The target is a phage tail protein, possibly a single domain of it. Its binding site is a broad, mostly helical surface that mixes nonpolar and charged side chains and includes a short stretch of loop.

Target sequence: MAISFLVSSNSTVNIYLSFDPSIQLDDDQRTEYLTTGVFNGIAQEDATKFTLKALSPAEREEAEMKAGSFTRSELGRLLWIESPDDDKEKATWHHALSEEEKQALSSYQAYLNRVYLEMIDASLVSIDGEDANLESIQTIRPEAHRIQAITELVLHIQRISLVGDVGK

The binder is a 77-residue miniprotein that meets this site with one helix and three strands.

Starting binder sequence: SKALREINIFVTALKALLYRVYRARGFSLKIRVRIYKDEDNNYYKVYIVVKVKDDDDDDDDDYYYFDFFFFPFKYDD

Co-folded model of the target and the binder:
Amino acid sequence: MAISFLVSSNSTVNIYLSFDPSIQLDDDQRTEYLTTGVFNGIAQEDATKFTLKALSPAEREEAEMKAGSFTRSELGRLLWIESPDDDKEKATWHHALSEEEKQALSSYQAYLNRVYLEMIDASLVSIDGEDANLESIQTIRPEAHRIQAITELVLHIQRISLVGDVGK
Amino acid sequence: SKALREINIFVTALKALLYRVYRARGFSLKIRVRIYKDEDNNYYKVYIVVKVKDDDDDDDDDYYYFDFFFFPFKYDD
Repeated sequence: MAISFLVSSNSTVNIYLSFDPSIQLDDDQRTEYLTTGVFNGIAQEDATKFTLKALSPAEREEAEMKAGSFTRSELGRLLWIESPDDDKEKATWHHALSEEEKQALSSYQAYLNRVYLEMIDASLVSIDGEDANLESIQTIRPEAHRIQAITELVLHIQRISLVGDVGK
Repeated sequence: SKALREINIFVTALKALLYRVYRARGFSLKIRVRIYKDEDNNYYKVYIVVKVKDDDDDDDDDYYYFDFFFFPFKYDD
């Protein structure tokens, strides 16, 4: 008797981008979808379907390593301790940052973008059943849609990867 | 505006995900959201800053960790 009944879960999921003109989600449904992965909206047949695989802890770590190295502790203090909560003070705070501090924020934004792109490259299996890769995402126009696609894909990838890791 | 609704939706979803994941792993966390309006390029830049502490650690010292997320949201004039 084989132990084939212990089937390795195919941890792929199909997702839609919430701004796809061929799907209908109200704000509550969209929030639920992005949070839980439960799609209670309507998808037309021509809605674009992204197939994502869950990333193991090792694959997530590899994505971060491919993105480069970055020291996070200074930014935590900069953004947590020194950044004010009041909107008027926020504008003044950011303007008052030294050039070194502004460069650190810019470098961290660039690092995170690289991490996000590496995660998508590792997780994206197909678009509408055809093999796809990161280049498929980077050709999206306009830029605002490309940025939002990256943001939503990363959120879905994190959800399916991290919730699966929690297990029981 | 439409951009602020988008921000609210994503931040709500991300917070819920982070609380679910970290609490299941035995961590507590505090989340701050920082929104900076880049008027030159018509983006809201949203930083999500997470301070994470192991629930089983009774030591008050420097065991807090920071995680960060950054999302730009374009807006129209």

All structures and outcomes here come from computation, not experiment. Each mutant is made from the best binder so far, the incumbent, and compared with it.

## F10N

What happens when F10, on the binder's helix, becomes a small amide? With F10N, computed binding drops sharply. The phenylalanine rests against target T151, while the mutant cannot be placed reliably. Asparagine probably offers too little surface to replace the ring.

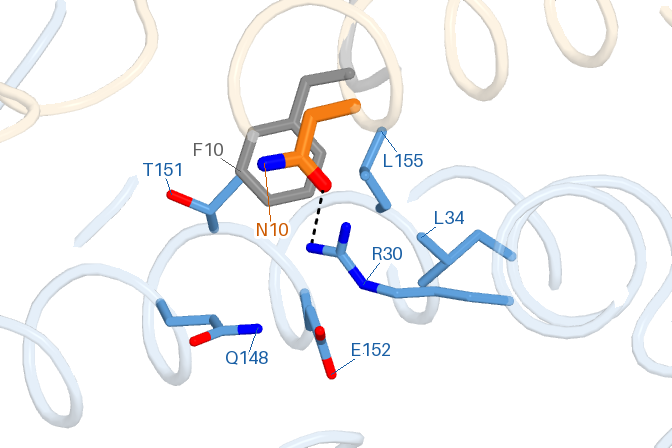
F10N near target L34, T151 and E152, with the old side chain gray, the new one orange and target residues blue. Only one of the repeated predictions is pictured each time, with dashes for its possible hydrogen bonds; only those that persist from model to model count as bonds in the text.

## R20E

Can the helix take a charge reversal? R20E is expected to be a much weaker binder. The arginine lies against target V163, and with glutamate the complex becomes uncertain. The shorter side chain may not reach the valine, and a negative charge may be unwelcome near target D165.

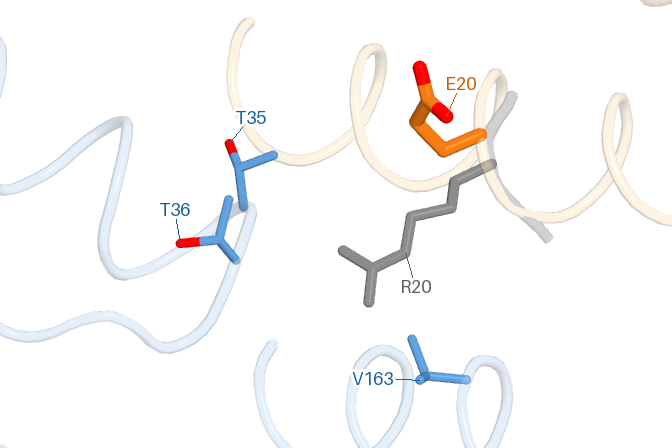
R20E with target T35, T36 and V163.

## I9Y

How does an aromatic ring fare at helix position 9? Predicted binding is greatly reduced by I9Y. Isoleucine nestles against target D27, R30 and T31, but the mutant has no dependable bound arrangement. Tyrosine may be too long for that space.

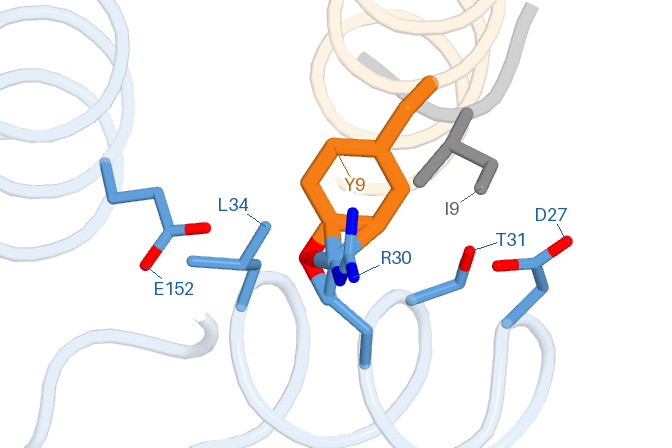
I9Y with target D27, R30 and T31.

## F10Q

What about a longer amide at position 10? F10Q sends computed binding far down. No trustworthy complex emerges to show what replaces the contact with target T151. Both amides fare alike, which suggests that extra reach cannot substitute for a ring.

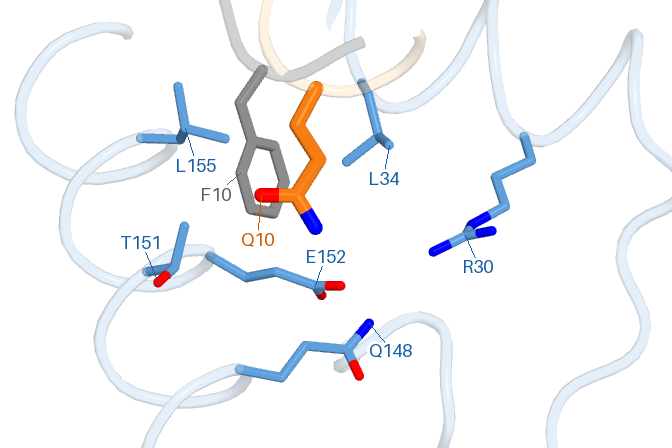
F10Q with target L34, T151 and E152.

## R32K and F66E

What follows from changing the first and third strands together? With R32K and F66E, predicted binding is improved, and this mutant becomes the incumbent.

K32 still leans on target W80 but loses arginine's hydrogen bond to its backbone. E66 gives up phenylalanine's contacts with target G76 and W80 and makes a backbone hydrogen bond to target R72. Binder Y65 now touches G76 and bonds to its backbone, perhaps taking over from the departed ring. Binder R34 trades its contacts with target S83 for a salt bridge to E89. Neither mutation is tested alone, so the credit cannot be divided.

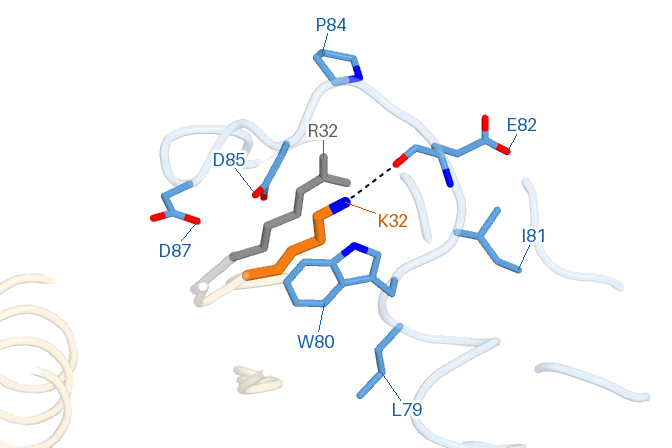
R32K with target W80, I81 and E82.

## R25K

Are arginine and lysine interchangeable late in the helix? Computed binding goes down with R25K. Arginine touches target V166, despite sitting near the like-charged R60, whereas lysine only grazes target L162. Binder R34 also loses its salt bridge, E66 its backbone bond, and Y47 its contact with target L105. With charge conserved, arginine's length and broad tip probably matter.

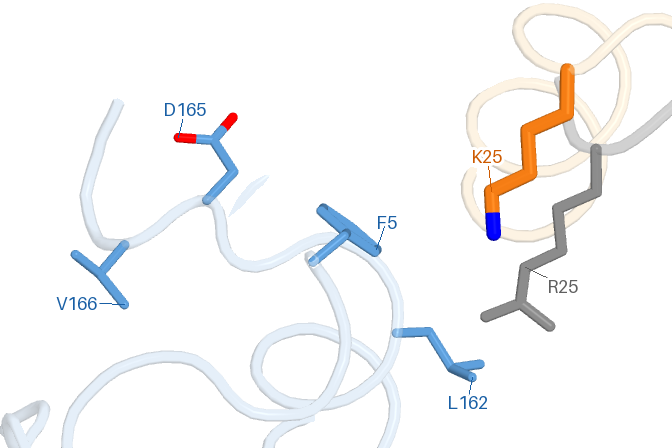
R25K with target L162, D165 and V166.

## Y36R

Could arginine stand in for a tyrosine on the first strand? Y36R makes for a far weaker predicted binder. The tyrosine lies against target H94, and the mutant's position on the target is unresolved. A flexible, charged chain may be a poor substitute for a ring beside that histidine.

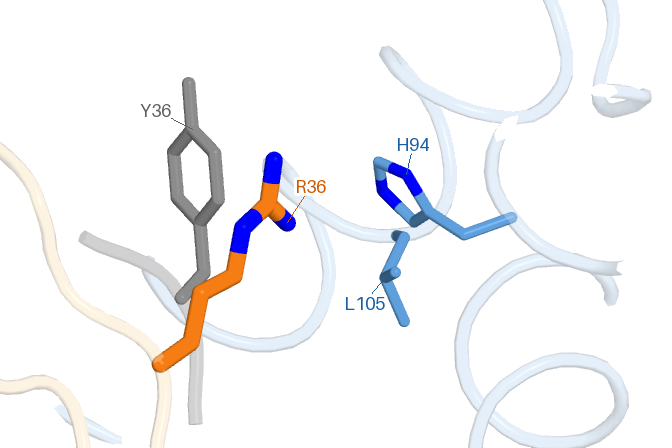
Y36R with target H94 and L105.

## A13L

What does a larger nonpolar side chain do in mid-helix? Under A13L, computed binding falls steeply. Alanine sits against target L34 and T35, and leucine yields no convincing complex. The helices probably approach too closely here to admit more than a small group.

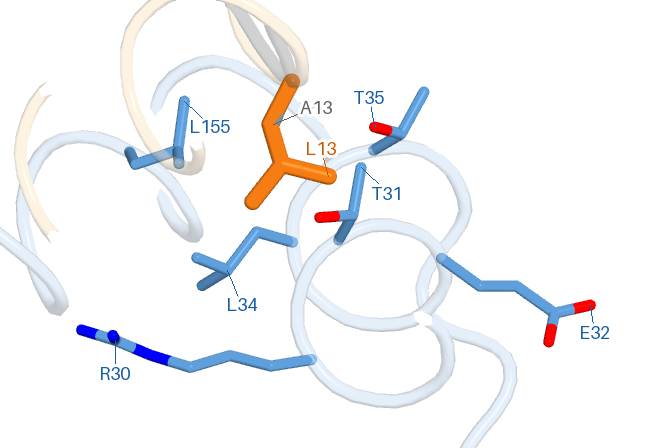
A13L, laid onto the earlier design's pose, with target T31, L34 and T35.

## K15D and L18I

How do two simultaneous helix mutations fare? Together, K15D and L18I greatly reduce predicted binding. Neither original residue steadily touches the target, so contacts do not explain why the complex becomes uncertain. Aspartate and isoleucine both favor helices less than the residues they replace, so the binder's fold may suffer, but neither can be singled out.

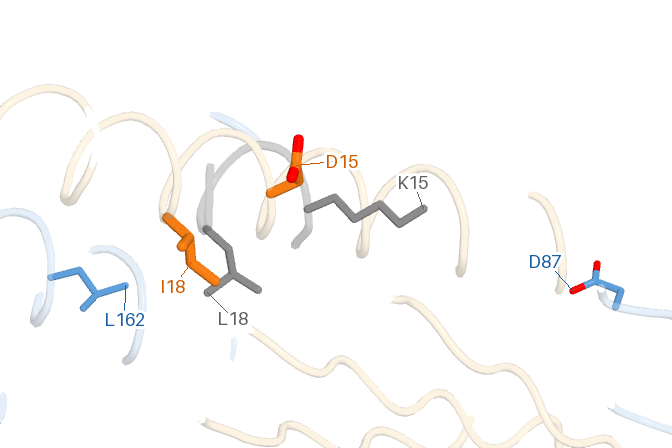
K15D and L18I with target D87 and L162.

## Y65S

Can serine do tyrosine's job on the third strand? Y65S is predicted to bind much more weakly. Y65 covers target G76 and W80 and hydrogen-bonds to the G76 backbone, while the mutant finds no reliable placement. Serine keeps a hydroxyl but probably lacks the necessary reach and surface.

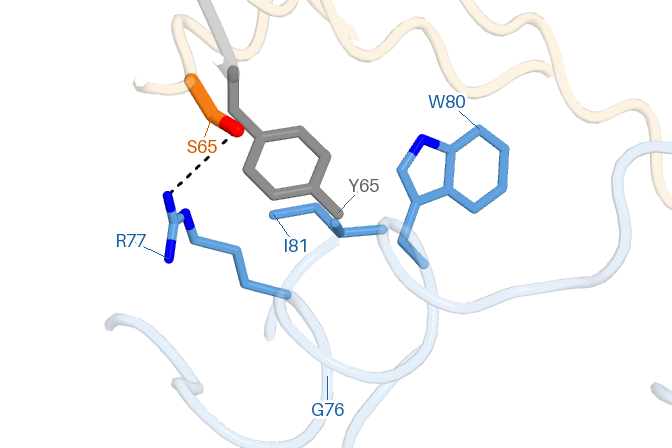
Y65S with target G76, R77 and W80.

## Y65A

And alanine at the same position? Y65A also lowers computed binding drastically, leaving the complex undefined. Small side chains fare badly with or without a hydroxyl, which points to the ring spanning target G76 and W80 as the missing ingredient.

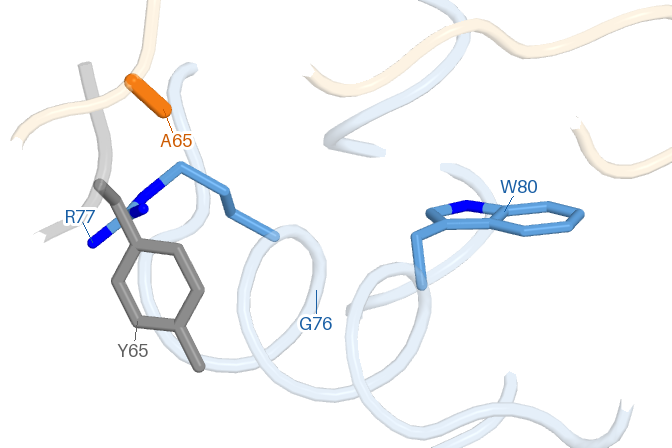
Y65A with target G76, R77 and W80.

## P72Q

What if the third strand's proline becomes glutamine? Computed binding goes up with P72Q, making this the new incumbent. Proline presses against target I147, which glutamine hardly brushes. Binder R34 loses its salt bridge to target E89, Y43 its hydrogen bond to E143, and F71 its contact with Y116. These losses do not explain the gain, though removing proline may let the strand relax.

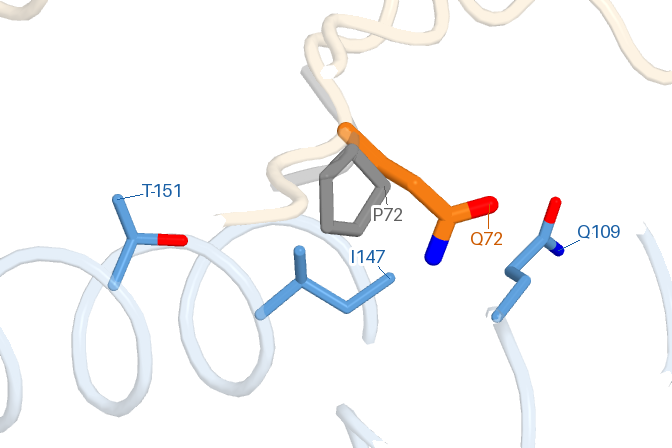
P72Q with target Q109, I147 and T151.

## F10W

How does position 10 respond to a larger ring? Predicted binding is reduced by F10W. In the incumbent, F10 touches target R30, L34, T151, E152 and L155, and tryptophan keeps all but R30. The complex remains well defined, unlike with the amides, so a ring seems to suit the pocket, though this one may be too bulky.

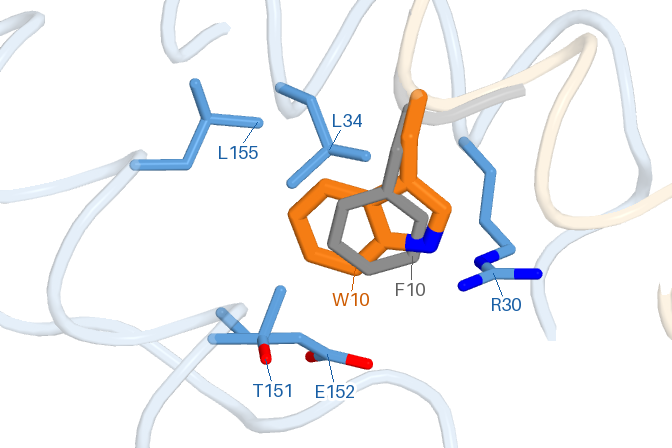
F10W with target R30, L34, T151, E152 and L155.

## R34W

What does tryptophan do on the first strand? R34W is expected to be a weaker binder. Arginine hydrogen-bonds to the backbone of target L79 and lies along W93, whereas tryptophan contacts K90 instead. Binder I35 also loses its backbone bond to W93, Y47 its contact with L79, and R25 its salt bridge to target D165. The rigid ring probably cannot reproduce arginine's long, polar reach.

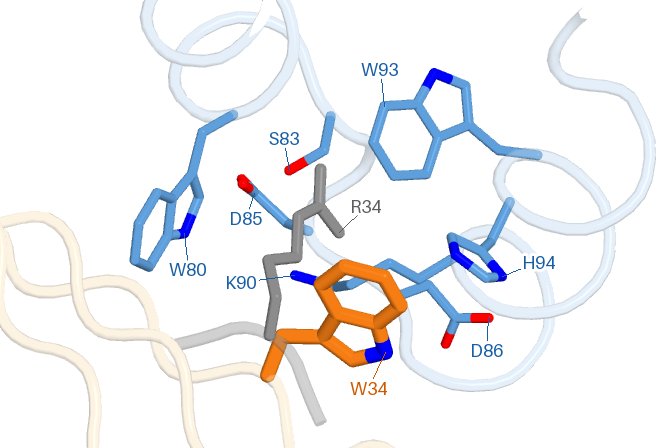
R34W with target W80, K90 and W93.

## F10H

How does a smaller, polar ring behave at position 10? With F10H, computed binding goes up, and the mutation is kept. Histidine lets go of target R30 and T151, stays against L34, E152 and L155, and adds a hydrogen bond to E152. Binder E6 gains a hydrogen bond to target Q148, Y43 and F71 recover their contacts with E143 and Y116, and I9 loses T31. Histidine plausibly suits this partly polar pocket by combining a compact ring with a hydrogen-bond donor.

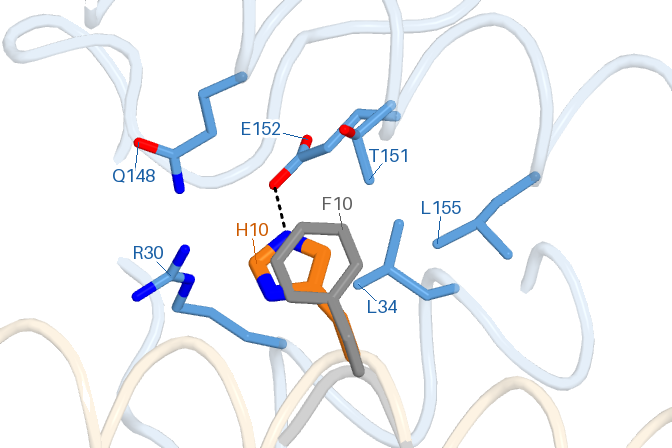
F10H with target L34, E152 and L155.

## What the target wants

The best design carries F10H, R32K, F66E and P72Q. Its predicted binding is greatly improved over the start, and its interface is modelled with confidence.

Final binder sequence: SKALREINIHVTALKALLYRVYRARGFSLKIKVRIYKDEDNNYYKVYIVVKVKDDDDDDDDDYYYEDFFFFQFKYDD

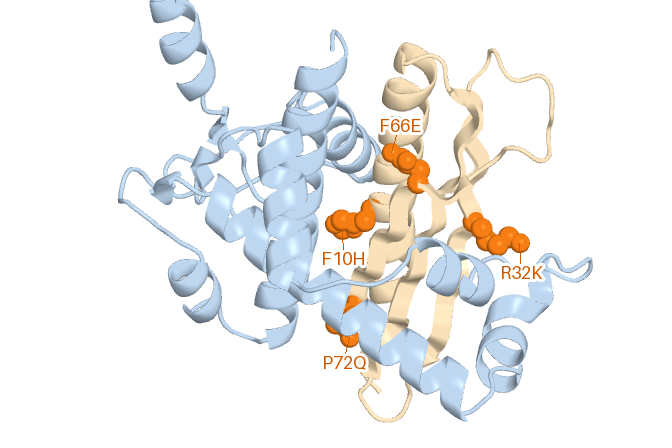
The whole final complex, with the target pale blue, the binder pale orange and the changed side chains as orange spheres.

On the binder's helix, the predictions favor a compact, hydrogen-bonding ring at 10 beside target E152, isoleucine at 9 against target D27 and R30, and a small residue at 13 against target L34 and T35. They prefer arginine at 20 and at 25, where it pairs with target D165.

On the strands, they favor tyrosine at 65 over target G76 and W80, tyrosine at 36 beside target H94, and arginine at 34 reaching the target backbone around L79. K32 and E66 are supported as a pair, and glutamine is preferred to proline at 72. Binder Y47, F68, F70 and F71 supply further aromatic contacts, though none is tested.

The predictions argue against amides or tryptophan at 10, added bulk at 9 or 13, small residues at 65, and the tested replacements for Y36 and the arginines at 20, 25 and 34. The K15D and L18I pair suggests caution even with helix positions that make no steady contact with the target.